The binder, an antibody Fv, covers a stretch of β-strands and adjoining loops on a HotDog ACOT-type domain-containing protein from the PVC group. This surface mixes acidic and basic side chains with hydrophobic patches.

Target sequence: MKTYGHHIIVRQEHLNQYGYLFGGHVLSVIDGLAYIASVRTFPGRNFVTRAIEHAEFMAPARLGDLIEFQFGVERVGITSVVVRVKMFVRCGSCKGTGNLSFDGKIVMVCVDAEGCPVPVERRPAK

Starting design: VH: QVQLQQSGAELAKPGASVNLSCKASGYISTDVKMHWVKQRPGQGLEWIGYIIPSNGYTSYNQQFKDKATLTADKSSSTAYMQLSRLTYEDSSVYYCARPDTENNPFNDYLDVWGTGTTVTVSS VL: DVLMTQIPLSLPVSLGDQASISCRSSQNLLSLDGDNYLEWYLQKPGQSPKLLIYKGSNRFSGVPDRFSGSGSGTDFTLKISRVEAEDLGVYYCFQTYSKPKTFGSGTKLEIK

Predicted complex (target, then binder):
Amino acid sequence: MKTYGHHIIVRQEHLNQYGYLFGGHVLSVIDGLAYIASVRTFPGRNFVTRAIEHAEFMAPARLGDLIEFQFGVERVGITSVVVRVKMFVRCGSCKGTGNLSFDGKIVMVCVDAEGCPVPVERRPAK
Amino acid sequence: QVQLQQSGAELAKPGASVNLSCKASGYISTDVKMHWVKQRPGQGLEWIGYIIPSNGYTSYNQQFKDKATLTADKSSSTAYMQLSRLTYEDSSVYYCARPDTENNPFNDYLDVWGTGTTVTVSS
Amino acid sequence: DVLMTQIPLSLPVSLGDQASISCRSSQNLLSLDGDNYLEWYLQKPGQSPKLLIYKGSNRFSGVPDRFSGSGSGTDFTLKISRVEAEDLGVYYCFQTYSKPKTFGSGTKLEIK
């Protein structure tokens, strides 16, 4: 399984009223990462999000924290792929270890120009 | 590959507390769930909960929430379970278990188990 | 809580026999991600449990191919095509779809 990384810094505009990174923003980022993993694994295909499954938020993130995402295609179906995403808080004062703060699976469906599901892997014409 | 060494057998009286430890060695990630499982003599397995050592996050089976307290010391790669207000029903073997993430950082399966710690509660 | 029912509780066999163990879940374990959140473990006498099958049907590394898992949703089966002496012990199914995670009651595979 190919694993990808992505980093962001927690910014003021993405905080909730308690000063933590807003979970809705996390979901927005992981949706984009799931698309990236899908198109990098199957170049030339297009994908839309069908579902987010088994999502857990396990630790808060605060202004200025470094966030690391690890993600990749975990399962390939006929018209879909499943992307696993983990998020880690890698704060500047942390002593070399991160804090797992999100874990979830995103189901991406391969679609044609009309938005209809199509096979992820095309079979050769006879 | 990660290995788990559990502390030795415990003999305790009703009402007391005991602390069990589970030390990881080999390839270690502290961002991995460490699970605890109970097995009464001659009986099946019960999931107690898990801890993520890197951040201290815990998830408990509700039946054990007032019985078990999970902690971890990431600097020593050791997870702990305290059992409080012991009764004869707490006499069991207690296992720690976790995924080995050396070759798959997304592994969720309990493919590494400790050898178990026997706790005996008697008068 | 998700109830995991195993049948039979005790399965006496002769060496070389085929064995079949049933596990039924009170809830659907098939996720929209396409996976069944069901695992099988073997606990040999005096040992810790060992993982045999994950996702309902995938053999864990090093598990002999005489073990096979099948089923989906609420009904799952573990089959052993030719029982060997090293296969004796208690088999548990384990669901990881819903918290609390729950084990089946166990099936003891033993010699007739």
């Amino acid at each position: 399984m190919k694993t990808y990384g992505h980093h962001i810094i927690v910014r003021q505009e993405h905080l909730n009223q308690y000063g933590y990174l807003f979970g809705g923003h996390v979901l927005s980022v992981i949706d984009g990462l799931a698309y990236i993993a899908s198109v990098r694994t199957f170049p030339g295909r297009n994908f839309v999000t069908r579902a987010i499954e088994h999502a857990e938020f396990m630790a808060p993130a605060r202004l200025g924290d470094l966030i690391e995402f690890q993600f990749g295609v975990e399962r390939v179906g006929i018209t879909s792929v499943v992307v696993r995403v983990k998020m880690f808080v890698r704060c500047g004062s942390c002593k070399g270890t991160g804090n797992l703060s999100f874990d979830g699976k995103i189901v991406m469906v391969c679609v044609d120009a009309e938005g209809c599901p199509v096979p992820v892997e095309r079979r050769p014409a006879k | 590959q990660v290995q788990l060494q559990q502390s030795g057998a415990e003999l305790a009286k009703p009402g007391a507390s005991v602390n069990l430890s589970c030390k990881a060695s080999g390839y270690i990630s502290t961002d991995v769930k460490m699970h605890w499982v109970k097995q009464r003599p001659g009986q099946g397995l019960e999931w107690i909960g898990y801890i993520i050592p890197s951040n201290g996050y815990t998830s408990y089976n509700q039946q054990f929430k007032d019985k078990a307290t999970l902690t971890a010391d990431k600097s020593s790669s050791t997870a702990y379970m305290q059992l409080s207000r012991l009764t004869y029903e707490d006499s069991s073997v207690y296992y720690c278990a976790r995924p080995d993430t050396e070759n798959n950082p997304f592994n969720d399966y309990l493919d590494v188990w400790g050898t178990g710690t026997t706790v005996t509660v008697s008068s | 809580d998700v109830l995991m029912t195993q049948i039979p509780l005790s399965l006496p066999v002769s060496l070389g026999d085929q064995a079949s163990i049933s596990c039924r879940s009170s809830q659907n374990l098939l996720s929209l991600d396409g996976d069944n959140y069901l695992e099988w473990y073997l606990q040999k006498p005096g040992q810790s449990p060992k993982l045999l099958i994950y996702k309902g049907s995938n053999r864990f590394s090093g598990v002999p191919d005489r073990f096979s898992g099948s089923g989906s949703g609420t009904d799952f089966t573990l089959k052993i095509s030719r029982v060997e002496a090293e296969d004796l012990g208690v088999y548990y199914c384990f669901q990881t779809y819903s918290k609390p995670k729950t084990f089946g009651s166990g099936t003891k595979l033993e010699i007739k």

Every structure and binding outcome here is a prediction from a modelled interface, not a measurement. Binder residues are marked HC (heavy chain) or LC (light chain) and numbered sequentially along each chain; unmarked residues are the target's. Each mutant is compared with the parent sequence, the best design so far.

## Mutant 1

Do HC Tyr57→Trp, LC Ser31→Asn and LC Gly34→Ile together compromise binding?

Result: Yes, predicted binding weakens. HC Trp57 still rests against Met58, and LC Ile34 adds packing with Arg75, Val82 and Val107. However, LC Asn31 lacks serine's hydrogen bond to His54, and LC Asp33 loses its salt bridge to Lys105. Added bulk may disturb this loop's polar contacts, though no single substitution can be blamed.

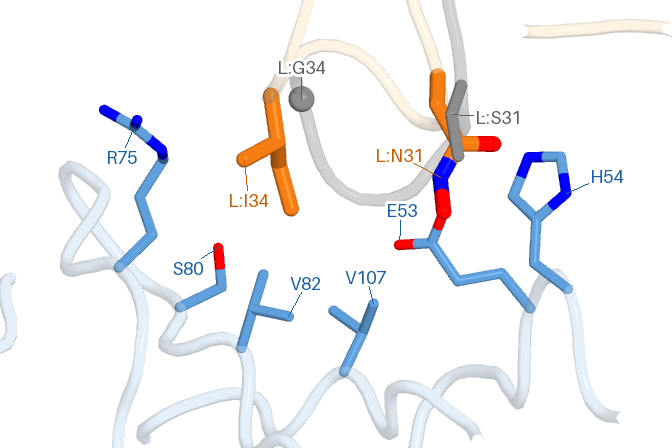
LC Gly34→Ile and LC Ser31→Asn, with old side chains gray, new ones orange, and target residues including Glu53, His54 and Arg75 blue. Throughout, dashed lines are the polar contacts of just the one model drawn; the text goes by what most predictions agree on, which may be fewer bonds.

## Mutant 2

Would a variant with HC Thr30→Asp, HC Asn55→Thr and HC Tyr109→Asp bind better or worse than the parent sequence?

Result: Far worse, by prediction. Of the original residues, only HC Asn55 makes a definite contact, a hydrogen bond to the Leu100 backbone. The mutant cannot be placed reliably, so the cause stays open.

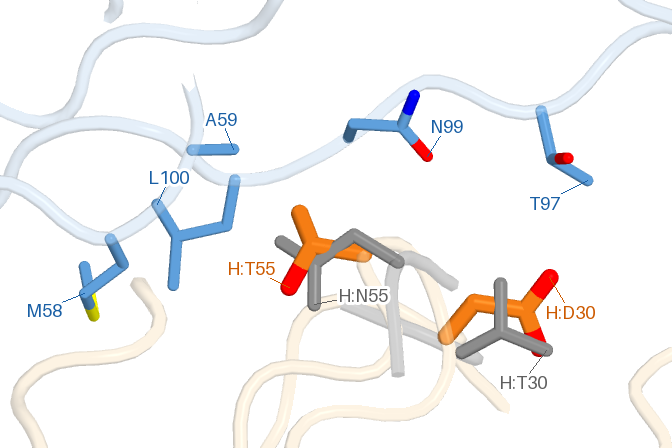
HC Asn55→Thr and HC Thr30→Asp laid onto the parent's pose, with target Thr97, Asn99 and Leu100.

## Mutant 3

In the model, do HC Asp31→Asn, HC Phe106→Glu and LC Tyr97→Asn tighten or loosen the complex?

Result: The modelled complex loosens greatly, leaving no dependable pose. In the parent, HC Asp31 pairs with Arg90, LC Tyr97 leans on His54, and HC Phe106 in CDR-H3 nestles among Met1, Thr3, Gln70, Phe71, Arg84 and Lys86. Putting a charge in place of such a well-packed ring is plausibly costly, but its effect is not isolated.

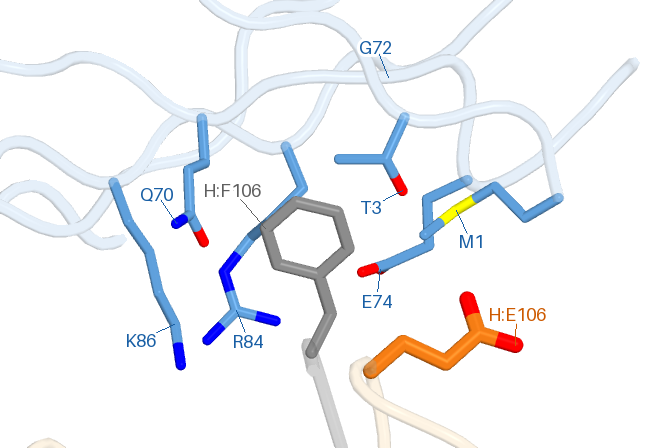
HC Phe106→Glu overlaid on the parent's pose, with target Gln70, Arg84 and Lys86.

## Mutant 4

Does the LC Lys55→Leu variant bind less or more avidly than the parent sequence?

Result: About equally, as computed. This CDR-L2 lysine only grazes Glu74, and leucine finds no lasting partner. Nearby, LC Asp35 escapes repulsion from Glu74 while LC Asp33 loses its bridge to Lys105, so gains and losses may cancel. The substitution is not kept.

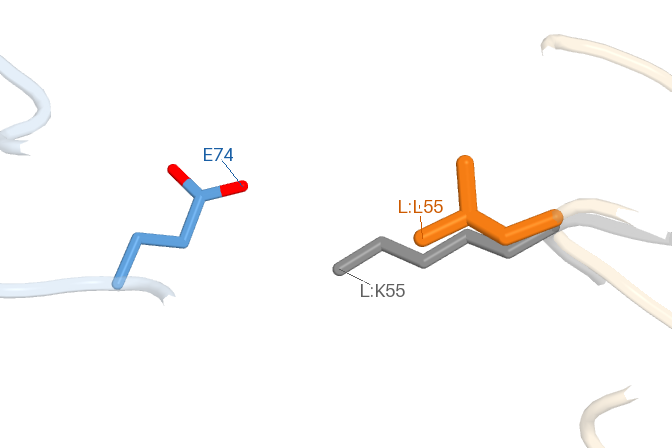
LC Lys55→Leu with target Glu74.

## Mutant 5

Is binding compromised by HC Asp31→Gln, HC Ser54→Leu and HC Phe106→Leu?

Result: Yes, severely, in the prediction. The parent's HC Asp31 and HC Ser54 hydrogen-bond to the backbone of Leu100 and Gly98, respectively. Altering both while removing the CDR-H3 ring may weaken two footholds at once, though there is no trustworthy pose to check.

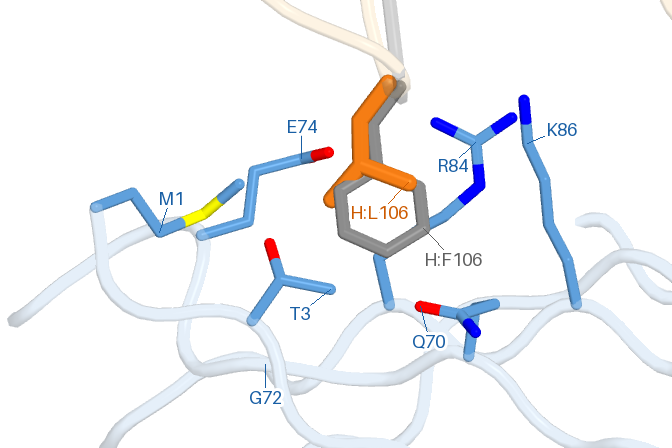
HC Phe106→Leu with target Thr3, Gln70, Arg84 and Lys86.

## Mutant 6

Suppose you order HC Phe106→Pro with LC Gly34→Pro and LC Tyr37→Val: should you expect better or worse binding?

Result: Expect far worse. No convincing pose emerges. The mutant removes both the CDR-H3 ring and the tyrosine that hydrogen-bonds to His54 and Lys105, while prolines restrict two loops. Any of these could contribute.

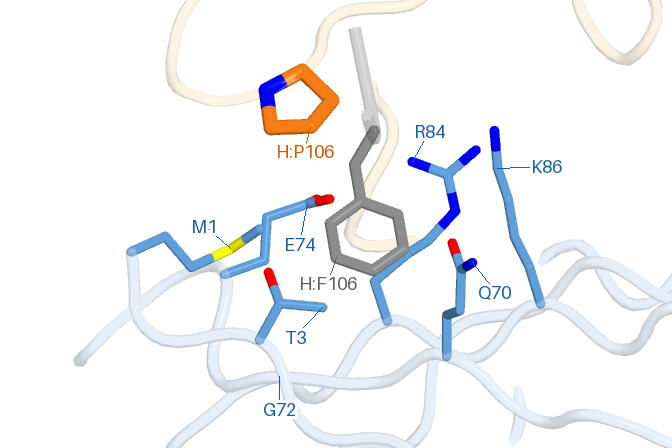
HC Phe106→Pro placed on the parent's pose, with target Gln70, Arg84 and Lys86.

## Mutant 7

Does HC Asp31→Asn alone tighten or loosen the complex?

Result: It tightens the modelled complex. This CDR-H1 residue gives up its salt bridge to Arg90 but keeps its contacts with Phe88 and Leu100, adding packing against Asn99 and a hydrogen bond to the Gly98 backbone. An amide can donate hydrogen bonds where a carboxylate cannot, which probably suits this loop. The substitution is carried forward, and Mutant 3's loss now seems to lie with its other changes.

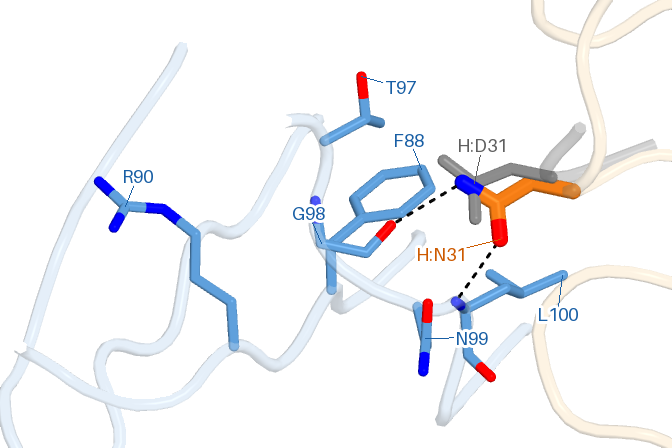
HC Asp31→Asn with target Phe88, Arg90, Gly98 and Leu100.

## Mutant 8

Can you tell whether HC Asn31→Val binds less or more avidly?

Result: Less avidly, the model predicts. Valine still touches Phe88 and Leu100, but the hydrogen bonds to the Gly98 and Leu100 backbone disappear. Hydrophobic contact alone apparently cannot replace them.

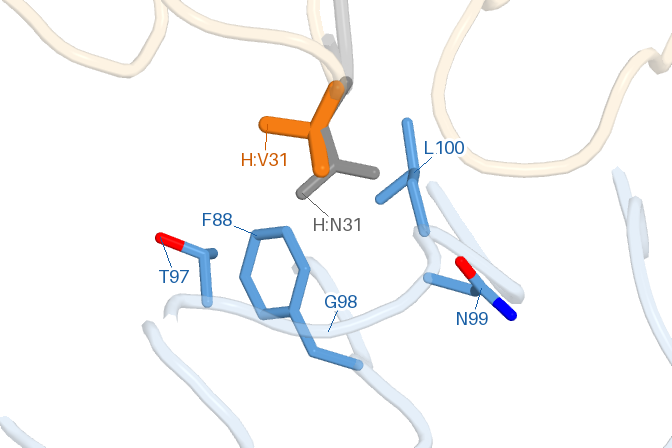
HC Asn31→Val with target Phe88, Gly98 and Leu100.

## Mutant 9

Does LC Leu32→Met compromise binding?

Result: No, predicted binding is about the same. In CDR-L1, leucine lies against Glu53, and the longer methionine also reaches Arg50 and Ala51. The wider contact brings no evident benefit, so leucine stays.

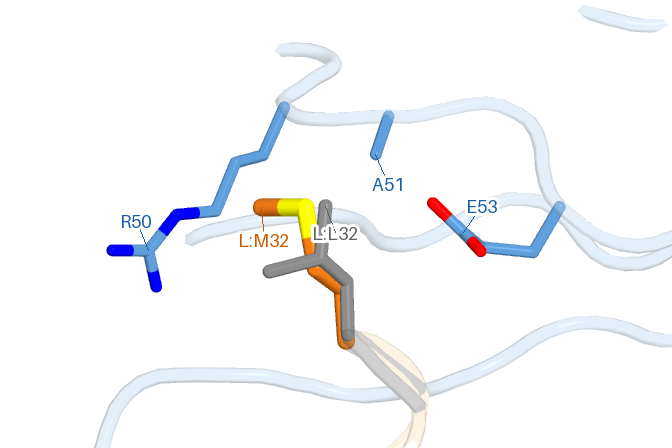
LC Leu32→Met with target Arg50, Ala51 and Glu53.

## Mutant 10

Would an LC Leu32→Val variant bind better or worse than the parent sequence?

Result: Neither; computed binding is much the same. Valine preserves the Glu53 contact, and elsewhere HC Tyr57 gains a hydrogen bond to Glu56. The position seems tolerant of different aliphatic sizes, and the parent sequence stands.

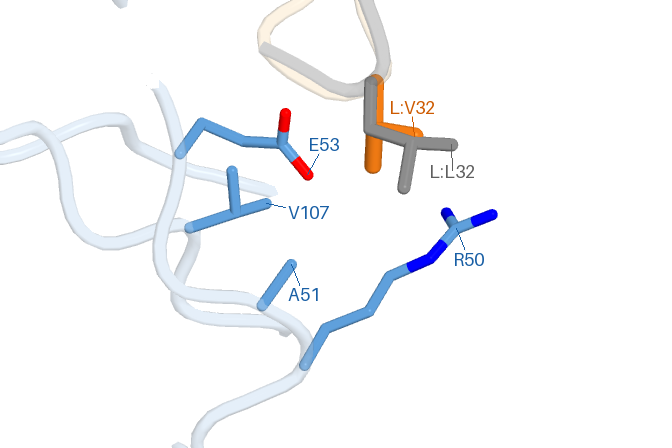
LC Leu32→Val with target Ala51, Glu53 and Val107.

## Mutant 11

In the model, does HC Asn31→Phe tighten or loosen the complex?

Result: It loosens the predicted complex sharply. The ring spreads over Phe88, Thr97, Gly98 and Asn99 but loses Leu100 and the backbone hydrogen bonds. As with valine, missing polarity is a likely cause, here perhaps compounded by bulk.

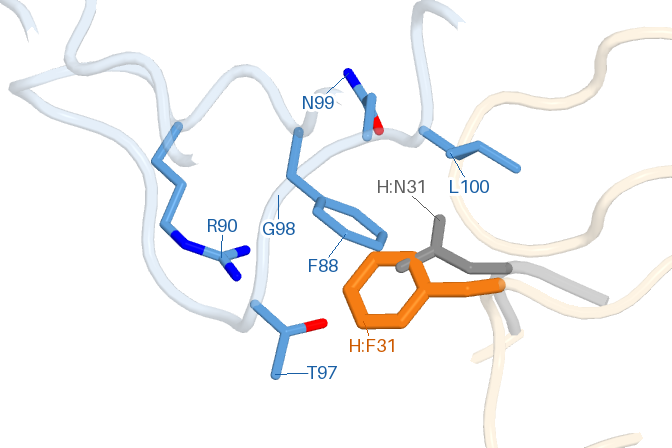
HC Asn31→Phe with target Phe88, Thr97, Gly98 and Asn99.

## Mutant 12

Would you say HC Asn55→Gly binds less or more avidly than the parent sequence?

Result: More avidly, by prediction. Glycine surrenders the hydrogen bond to the Leu100 backbone and merely brushes Asn99, so its own contacts do not explain the gain. Its CDR-H2 neighbour HC Tyr57, however, now packs against and hydrogen-bonds to Glu56. Glycine's flexibility may let the loop settle better. It joins the parent sequence.

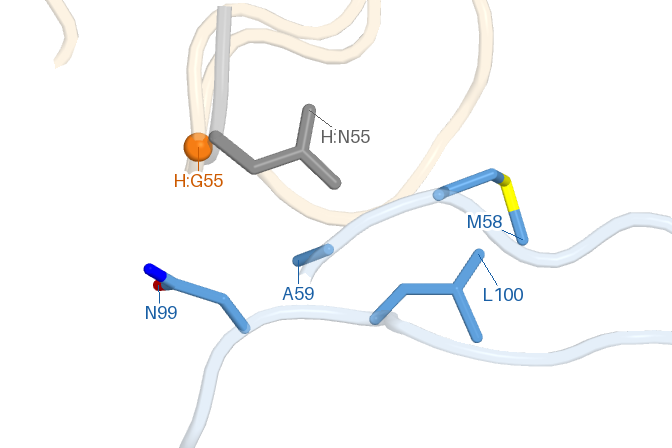
HC Asn55→Gly with target Met58, Asn99 and Leu100.

## Mutant 13

Do HC Phe106→Trp, LC Asp35→Gly and LC Lys55→Leu compromise binding?

Result: No, they strengthen predicted binding. HC Trp106 retains most of phenylalanine's contacts, leaving Met1 and reaching Gln70 and Glu74. Removing LC Asp35 sacrifices a salt bridge to Arg75 but relieves a like-charge approach to Glu74. LC Asp33 switches from Lys105 to Arg75, HC Asp108 picks up Lys105, and LC Leu55 settles against Arg75.

A broader ring and better charge pairing may both help. The leucine was neutral alone in an earlier parent, but the credit here cannot be divided. All three are carried forward.

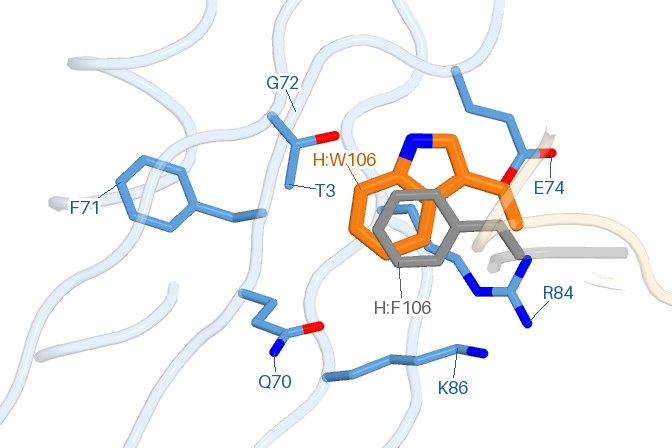
HC Phe106→Trp with target Gln70, Phe71, Glu74, Arg84 and Lys86.

## Mutant 14

If you order HC Tyr50→His with HC Gly55→Lys and LC Gly34→Lys, is binding better or worse?

Result: Far worse, as modelled. HC His50 loses tyrosine's hydrogen bond to Glu56, and HC Tyr57 loses its own. HC Lys55 meets Asn99, while LC Lys34 finds no stable partner. A weakened hold on Glu56 may matter, as may new acidic pairings of HC Asp108 with Glu74 and LC Asp33 with Glu53; the effects are not separable.

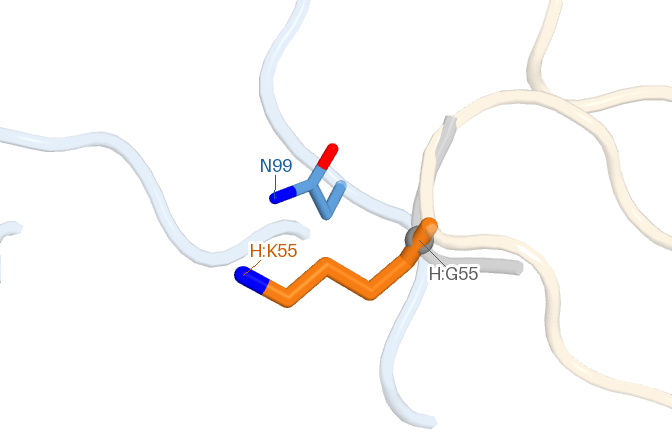
HC Gly55→Lys with target Asn99.

## Mutant 15

Does LC Tyr37→Phe tighten or loosen the complex?

Result: The computed complex is far looser. Tyrosine lies against His54 and hydrogen-bonds to it and to Lys105, whereas phenylalanine holds no steady contact. The binder shifts, breaking the bonds from LC Ser31 to His54 and HC Tyr57 to Glu56. Since only a hydroxyl is removed, that group probably helps position the wider interface.

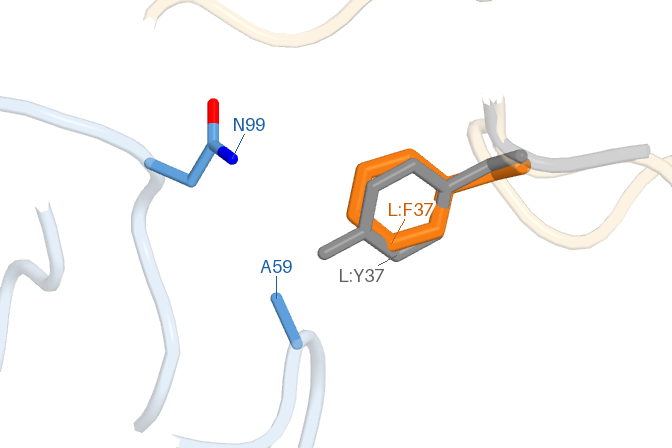
LC Tyr37→Phe, with the old binder laid onto the new pose and target Ala59 and Asn99 drawn.

## What does this target want?

The best design is Mutant 13, predicted to bind far better than the start, with a confidently modelled interface. It carries HC Asp31→Asn, HC Asn55→Gly, HC Phe106→Trp, LC Asp35→Gly and LC Lys55→Leu.

Final design: VH: QVQLQQSGAELAKPGASVNLSCKASGYISTNVKMHWVKQRPGQGLEWIGYIIPSGGYTSYNQQFKDKATLTADKSSSTAYMQLSRLTYEDSSVYYCARPDTENNPWNDYLDVWGTGTTVTVSS VL: DVLMTQIPLSLPVSLGDQASISCRSSQNLLSLDGGNYLEWYLQKPGQSPKLLIYLGSNRFSGVPDRFSGSGSGTDFTLKISRVEAEDLGVYYCFQTYSKPKTFGSGTKLEIK

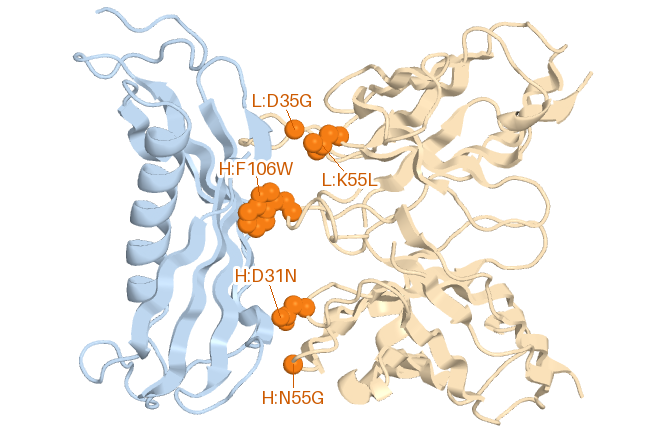
The final complex, with the target pale blue, the binder pale orange and side chains that differ from the start as orange spheres.

The predictions favor precise polar contacts: a small amide at HC 31 for the Gly98 and Leu100 backbone, and tyrosine at LC 37 for His54 and Lys105. They also favor glycine at HC 55 and, on evidence from combined substitutions only, a large aromatic at HC 106 against Phe71, Arg84 and Lys86.

In the best model, HC Lys33, HC Tyr50, HC Tyr57 and LC Lys99 surround Glu56 with positive charges and hydroxyls, while HC Asp108 and LC Asp33 pair with the target's basic residues. LC 32 accepts leucine, methionine or valine.

The predictions argue against hydrophobic residues at HC 31, removing the LC Tyr37 hydroxyl and, less certainly, losing the ring at HC 106 or replacing LC Gly34. Extra packing is not expected to help when it costs the hydrogen bonds that hold the binder in place.